A helical minibinder against a Companilactobacillus glycosyltransferase

The binder covers a mostly helical surface of a Companilactobacillus glycosyltransferase, where a hydrophobic patch is bordered by charged side chains and a proline-containing loop.

Target sequence: MTKEAYIIFSKIPEPGYVKTRLQPDLSAEESARVQLIMLNKLIRNSKELSKSMTIFFAYQGFDNLITSRFLSGLPSFIHTFPQKQGSLGMKMSSAIQNVQDQGFGHVILTGSDVPQLNSEIIYKANESLNTNNIVLGPTYDGGYYLFGTSIYNVDPYLNTDISWSTSSVLDTTINLIHESNQKLYLMPTMVDVDFKADLNKVKEYVEE

Starting binder, 71 residues: MKDEEEDLEKLIKFLKMFLKVLIEEFEKLVKKKENGEEISEDDIEYFMQLLNEVIKLLQDIIEIYERIKKQ

Predicted complex (target, then binder):
């Protein structure tokens, strides 16, 4: 039987360390609160997922005390581990490999910046891996909110020369996947929260 | 000590963030009640988790304060 895992890939919501693009319009405390709200929504949605998937939280913490307190408050079904240092791609690839090394055949990884994300999206992404090697969930700004895999060693698609935080990330990643003759599935495109204007558009999803 | 005072400041900032979230969630539950909407078991569970985190943070803060006071 294929073991299936979902990785929540996120920073610990510490003021001054999260959502720095929002800070021109919001205080450090307000920005961290937005991150906390979005992360908590993912955690709540993961309870249903935990009935059929193993849930991981791959975190980036900045202060040991705050990190310890935040982790201690997570539901007991969530397995936590720190992200490795390095580029975003190296962090994501190593987080996926860490979970794959524990015997999981399907691994779905998402960030916390997309308020539209729900358990049905994660189930669909996982289902797509029955017939595809890689699944991506695009964002309108040219990145992706979801990366999932049924194949071992995703370094060629993640831990490579990618200009992270650019509008070309999605297209570059798609090309790398196709060049490797891997079968790709695309999830619906979504909006991530990067600016105050984006926050206003998705406020009612976050407040749900 | 200085390290304990810094820990206290960090915990207070973190507590303030959780308090604002807890208050917002409470207000959502009140609004549901006023609108005749059902408050789900998941809604209550989430509110209780937030409340428990606030309580734990307060306990940590009190513990550090008591250690500072004894020095």
């Amino acid at each position: 039987m294929t073991k299936e895992a979902y990785i929540i890939f996120s920073k610990i919501p510490e003021p001054g360390y999260v959502k720095t693009r929002l800070q021109p319009d919001l205080s450090a405390e307000e920005s961290a609160r937005v991150q906390l709200i979005m992360l908590n929504k993912l955690i709540r949605n993961s309870k249903e997922l935990s009935k059929s998937m193993t849930i991981f939280f791959a975190y980036q913490g900045f202060d040991n005390l705050i990190t310890s307190r935040f982790l201690s408050g997570l539901p007991s079904f969530i397995h936590t581990f720190p992200q490795k240092q390095g580029s975003l791609g190296m962090k994501m690839s190593s987080a996926i490999q860490n979970v794959q090394d524990q015997g999981f055949g399907h691994v779905i990884l998402t960030g916390s910046d997309v308020p539209q994300l729900n358990s049905e999206i994660i189930y669909k992404a996982n289902e797509s891996l029955n017939t595809n090697n890689i699944v991506l969930g695009p964002t309108y700004d040219g990145g992706y909110y979801l990366f999932g895999t049924s194949i071992y060693n995703v370094d060629p698609y993640l831990n490579t020369d990618i200009s992270w935080s650019t509008s070309s990330v999605l297209d570059t990643t798609i090309n790398l996947i196709h060049e490797s003759n891997q079968k790709l599935y695309l999830m619906p495109t979504m909006v991530d929260v990067d600016f105050k204007a984006d926050l206003n558009k998705v406020k009612e999803y976050v407040e749900e | 000590m200085k390290d304990e005072e810094e820990d206290l400041e960090k915990l207070i900032k973190f507590l303030k963030m959780f308090l604002k979230v807890l208050i917002e969630e409470f207000e959502k539950l009140v609004k549901k009640k006023e609108n005749g909407e059902e408050i789900s078991e998941d809604d209550i569970e989430y509110f209780m988790q937030l409340l428990n985190e606030v309580i734990k943070l307060l306990q940590d803060i009190i513990e550090i304060y008591e250690r500072i006071k004894k020095q």

The binder's first helix lies across target Leu36, Ile66 and Phe70, while its second brings acidic residues to target Arg44, Lys47 and Arg69. All structures and binding outcomes here are computed, not measured. Each candidate is made from the template, the best design so far.

Candidate 1. With Lys10Arg, Phe14Leu and Asp60Glu, the binder is predicted to hold the target less firmly. Positions 10 and 60 keep their salt bridges to target Asp63 and Arg69. On the first helix, Leu14 still meets target Ile66 but no longer reaches Phe70, so the smaller side chain is a plausible cause.

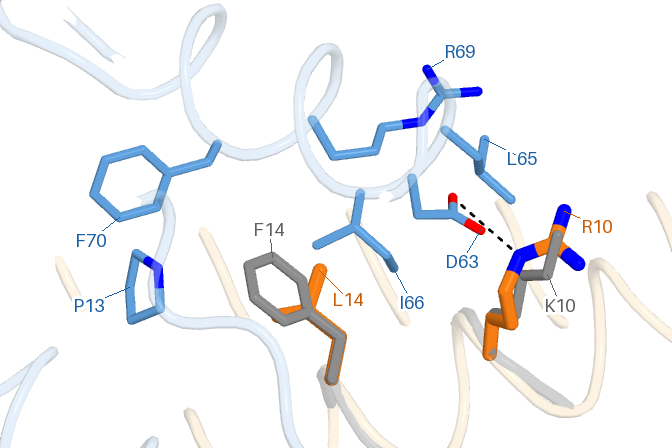
Lys10Arg and Phe14Leu near target Asp63, Ile66 and Phe70, with old side chains gray, new ones orange and target residues blue. Each close-up shows one of several predicted models, with close polar atoms joined by dashes; only those that persist from model to model count as bonds in the text.

Candidate 2. Owing to Phe14Trp and Glu53Ile, the modelled complex weakens. Trp14 retains target Ile66 and Phe70, adds Ile12 and hydrogen-bonds to the Pro13 backbone, while position 53 stays against target Gly73. Binder Lys10 slips off target Ile66, but the contacts offer no clear explanation.

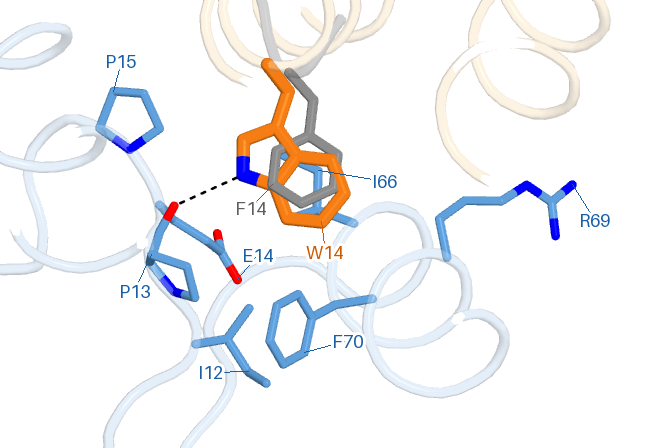
Phe14Trp beside target Ile12, Pro13, Ile66 and Phe70.

Candidate 3. Against the target, the Asp7Leu and Met17Phe variant is predicted to perform far worse than the template. Asp7 originally rests on target Leu65, and Met17 among Pro13, Ala32, Arg33 and Leu36. The edited binder cannot be placed reliably, so a poor fit for the rigid ring is only a guess.

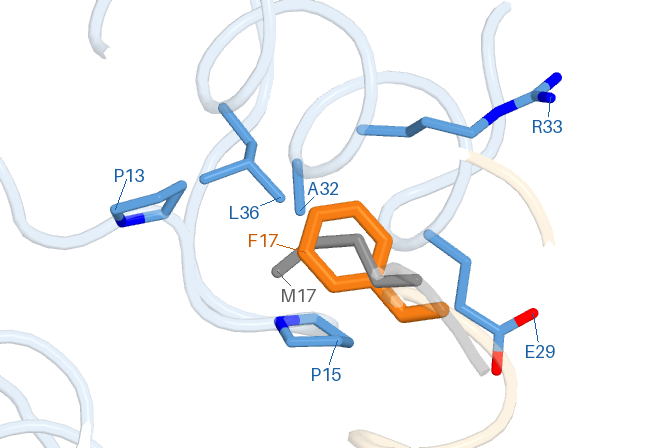
Met17Phe with target Pro13, Ala32, Arg33 and Leu36.

Candidate 4. On this prediction, Val21Phe and Glu45Ala would leave binding about the same. Phe21 adds target Leu36 and Asn40 to valine's partners, Arg33 and Ile37. Ala45 gives up the salt bridge to target Lys47, and binder Phe14 loses target Phe70. Gains and losses may cancel, and the template stays.

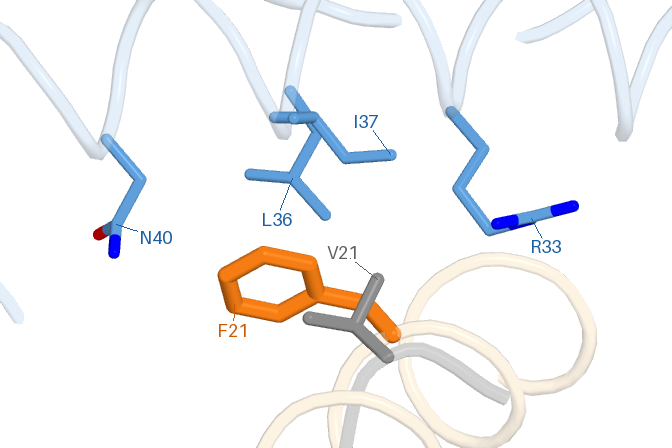
Val21Phe among target Arg33, Leu36, Ile37 and Asn40.

Candidate 5. For Glu45Pro and Leu57Ala, the computed call is far worse. On the second helix, Ala57 only grazes target Arg69, where leucine was seated, and salt bridges from binder positions 45 and 42 to target Lys47 and Arg44 disappear. Since alanine was tolerated at 45, I suspect proline distorts the helix, though the shortened side chain at 57 may contribute.

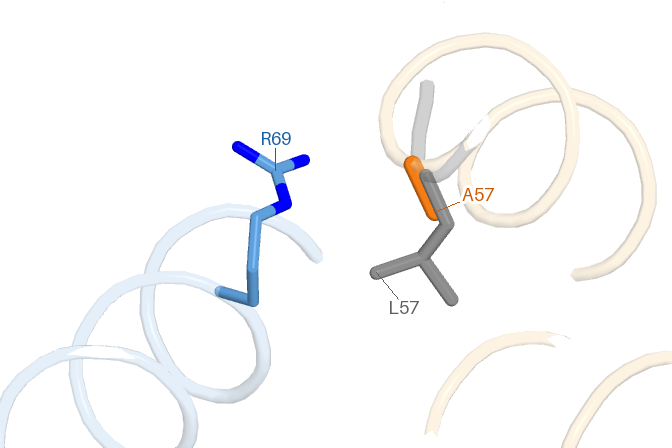
Leu57Ala next to target Arg69.

Candidate 6. The Asp7Met and Met17Leu variant probably binds about as strongly as the template, by this prediction. Met7 keeps target Leu65, and Leu17 loses Pro13 but holds Ala32, Arg33 and Leu36. Another aliphatic side chain seems to serve at 17, but neither edit is kept.

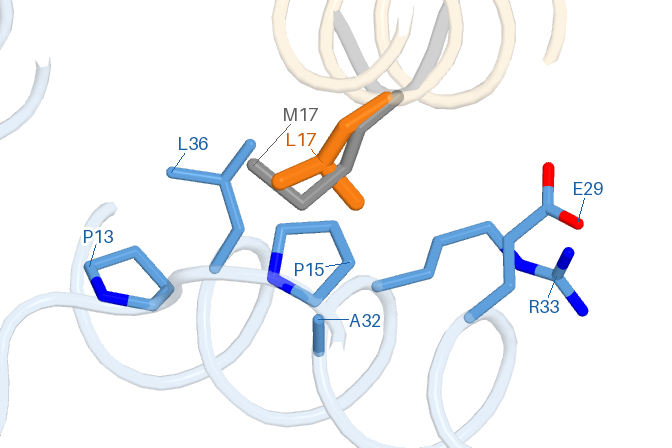
Met17Leu near target Pro13, Ala32, Arg33 and Leu36.

Candidate 7. With Phe18Asn and Lys33Tyr, the binder is expected to hold the target less firmly. Binder position 33 has no stable target partner either way. Phe18 lies against target Leu36 and Phe70, whereas the small, polar Asn18 only brushes Leu36, which points to lost hydrophobic packing.

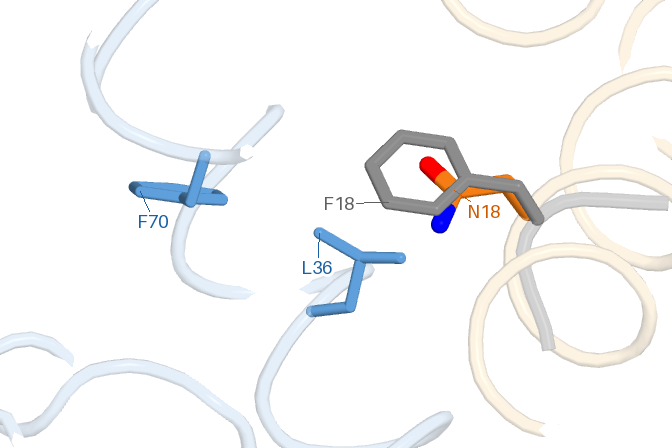
Phe18Asn facing target Leu36 and Phe70.

Candidate 8. Owing to Lys13Ala, Lys20Gln and Glu27Arg, the modelled complex strengthens. Gln20 keeps lysine's packing against target Arg33 and adds a hydrogen bond, plausibly also relieving repulsion between positive charges. Binder Ala13 and Met17 both pick up target Pro15, while position 27 stays off the interface. All three edits enter the template, their separate contributions unknown.

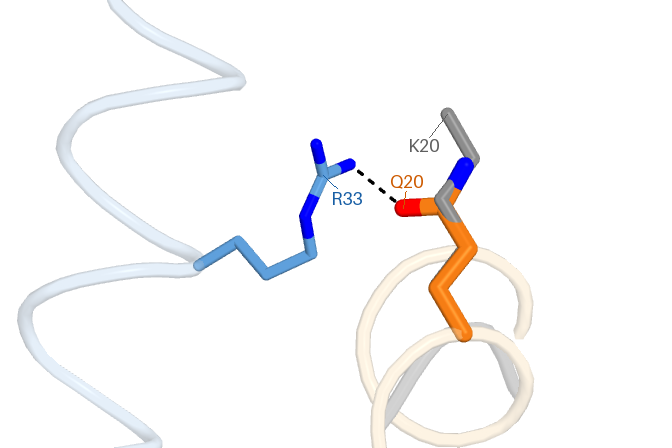
Lys20Gln alongside target Arg33.

Candidate 9. The Phe14Ala and Glu24Asp variant performs far worse than the template in the prediction. Phe14 spans target Pro15, Ile66 and Phe70, but alanine hardly reaches even Ile66. Position 24 trades target Lys203 for a salt bridge to Arg33, which loses its hydrogen bond with binder Gln20. Removing the ring is likely the main cost.

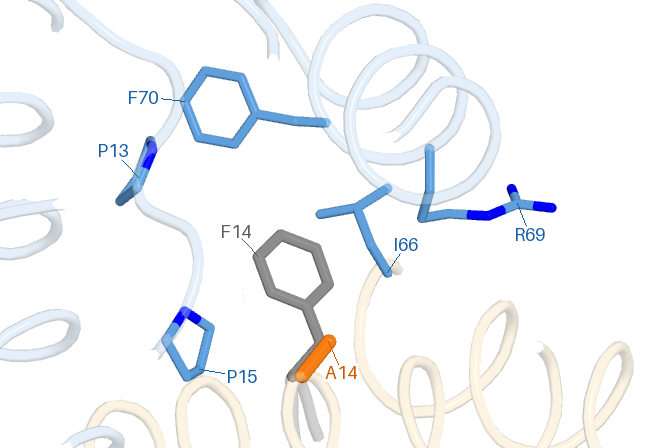
Phe14Ala with target Pro15, Ile66 and Phe70.

Candidate 10. On this prediction, Glu45Val and Leu57Tyr would make little difference to binding. Tyr57 settles against target Arg69, which Leu57 does not steadily engage in this template. That may offset Val45 losing the bridge to target Lys47 and binder Phe14 leaving target Phe70. Neither edit is retained.

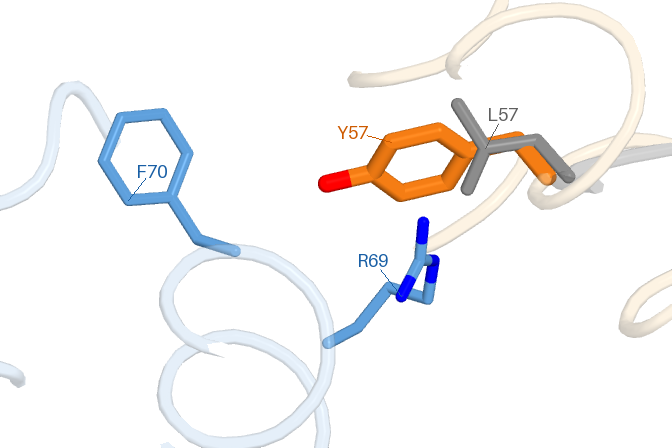
Leu57Tyr beside target Arg69 and Phe70.

Candidate 11. For Glu53Ile and Lys56Gly, the computed call is better. Ile53 rests on target Gly73, which glutamate only skimmed, Gly56 removes a positive charge near target Arg69, and binder Lys16 gains a salt bridge to target Glu29. Glu53Ile also appeared in the unsuccessful candidate 2, so the accompanying edits seem to matter. Both changes join the template.

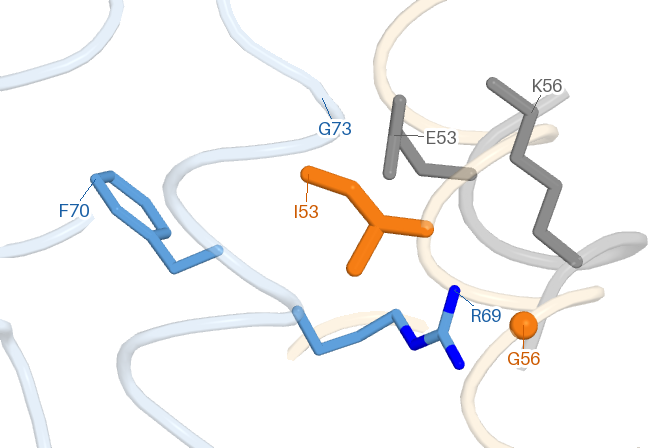
Glu53Ile and Lys56Gly near target Arg69, Phe70 and Gly73.

Candidate 12. The Lys10Glu and Ile64Tyr variant probably binds less strongly, as modelled. Lys10 touches target Asp63 and Ile66 only lightly here, but glutamate puts a negative charge beside Asp63, and repulsion is the likely penalty. Tyr64 loses just a glancing contact with target Leu65.

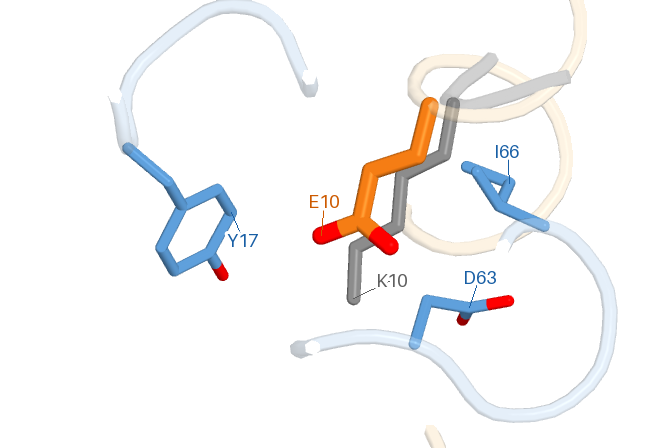
Lys10Glu with target Tyr17, Asp63 and Ile66.

Candidate 13. With Met17Trp, Asp43Glu and Gly56Tyr, the predicted hold on the target is less firm. Trp17 gains target Pro15 and a hydrogen bond to the Glu29 backbone but leaves Leu36, and binder Phe14 and Phe18 both lose target Phe70. Tyr56 leans on target Arg69, while Glu43 drops the salt bridge to Arg44. The bulky indole may be displacing the first helix.

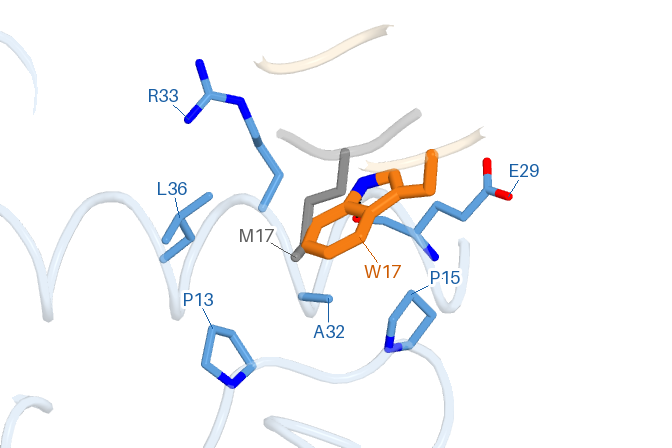
Met17Trp among target Pro15, Glu29, Ala32, Arg33 and Leu36.

Candidate 14. Owing to Met17Val and Ile53Met, the complex is predicted to strengthen. Compact Val17 keeps target Ala32, Arg33 and Leu36 and adds Glu29. The longer, flexible Met53 exchanges target Gly73 for Arg69 and Phe70, and binder Phe14 gains target Pro13. Either edit could be improving the fit, and both pass into the template.

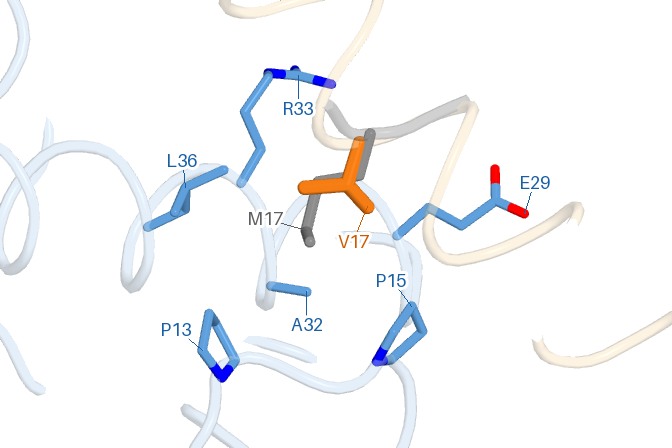
Met17Val beside target Glu29, Ala32, Arg33 and Leu36.

Candidate 15. Against the target, the Phe18Pro and Met53Asn variant is computed to perform far worse than the template. Both positions lose target Phe70: Pro18 keeps only a faint touch on Leu36, and Asn53 sits on Gly73. Proline may also disrupt the first helix, compounding the loss of hydrophobic cover.

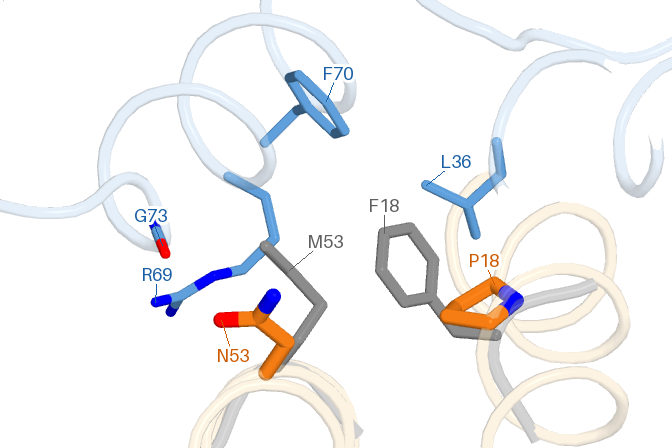
Phe18Pro and Met53Asn near target Leu36, Arg69, Phe70 and Gly73.

Candidate 16. On this prediction, Val30Leu, Asp42Glu and Gln49Ser would leave binding much as it is. Position 30 stays off the interface, Glu42 loses the salt bridge to target Arg44, and Ser49 lacks glutamine's hydrogen bond to the target Gly73 backbone. These polar contacts appear dispensable, and the template is unchanged.

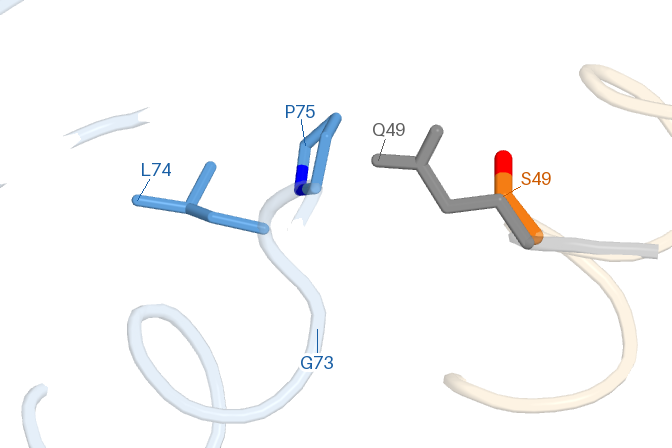
Gln49Ser with target Gly73, Leu74 and Pro75.

The best design is candidate 14, predicted to bind far better than the start, with a confidently modelled interface. Relative to the start, it carries Lys13Ala, Met17Val, Lys20Gln, Glu27Arg, Glu53Met and Lys56Gly.

Final binder: MKDEEEDLEKLIAFLKVFLQVLIEEFRKLVKKKENGEEISEDDIEYFMQLLNMVIGLLQDIIEIYERIKKQ

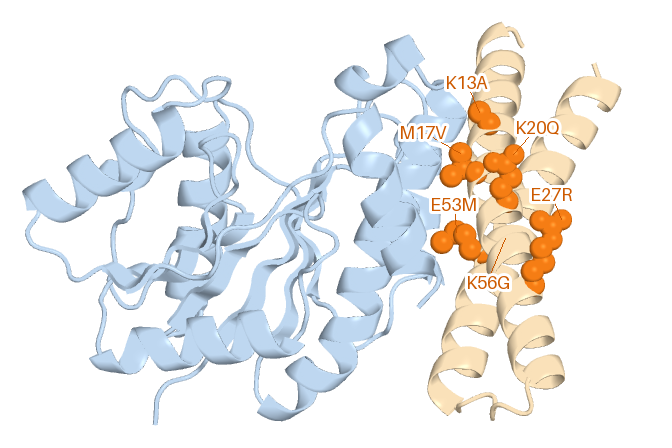
The final complex, with the target pale blue, the binder pale orange and side chains that differ from the start as orange spheres.

The predictions favor a hydrophobic center built on binder Phe14 and Phe18, covering target Leu36, Ile66 and Phe70, supported by a compact aliphatic residue at 17 and methionine at 53. Around it, they favor a neutral hydrogen-bonding side chain at 20 facing target Arg33, and small, uncharged residues at 13 and 56. The polar contacts from binder positions 42, 45 and 49 seem more negotiable. Since edits always came in groups, each preference is an inference. On that footing, the predictions argue against replacing either central phenylalanine, an aromatic at 17, an acid at 10 beside target Asp63, and proline within either helix.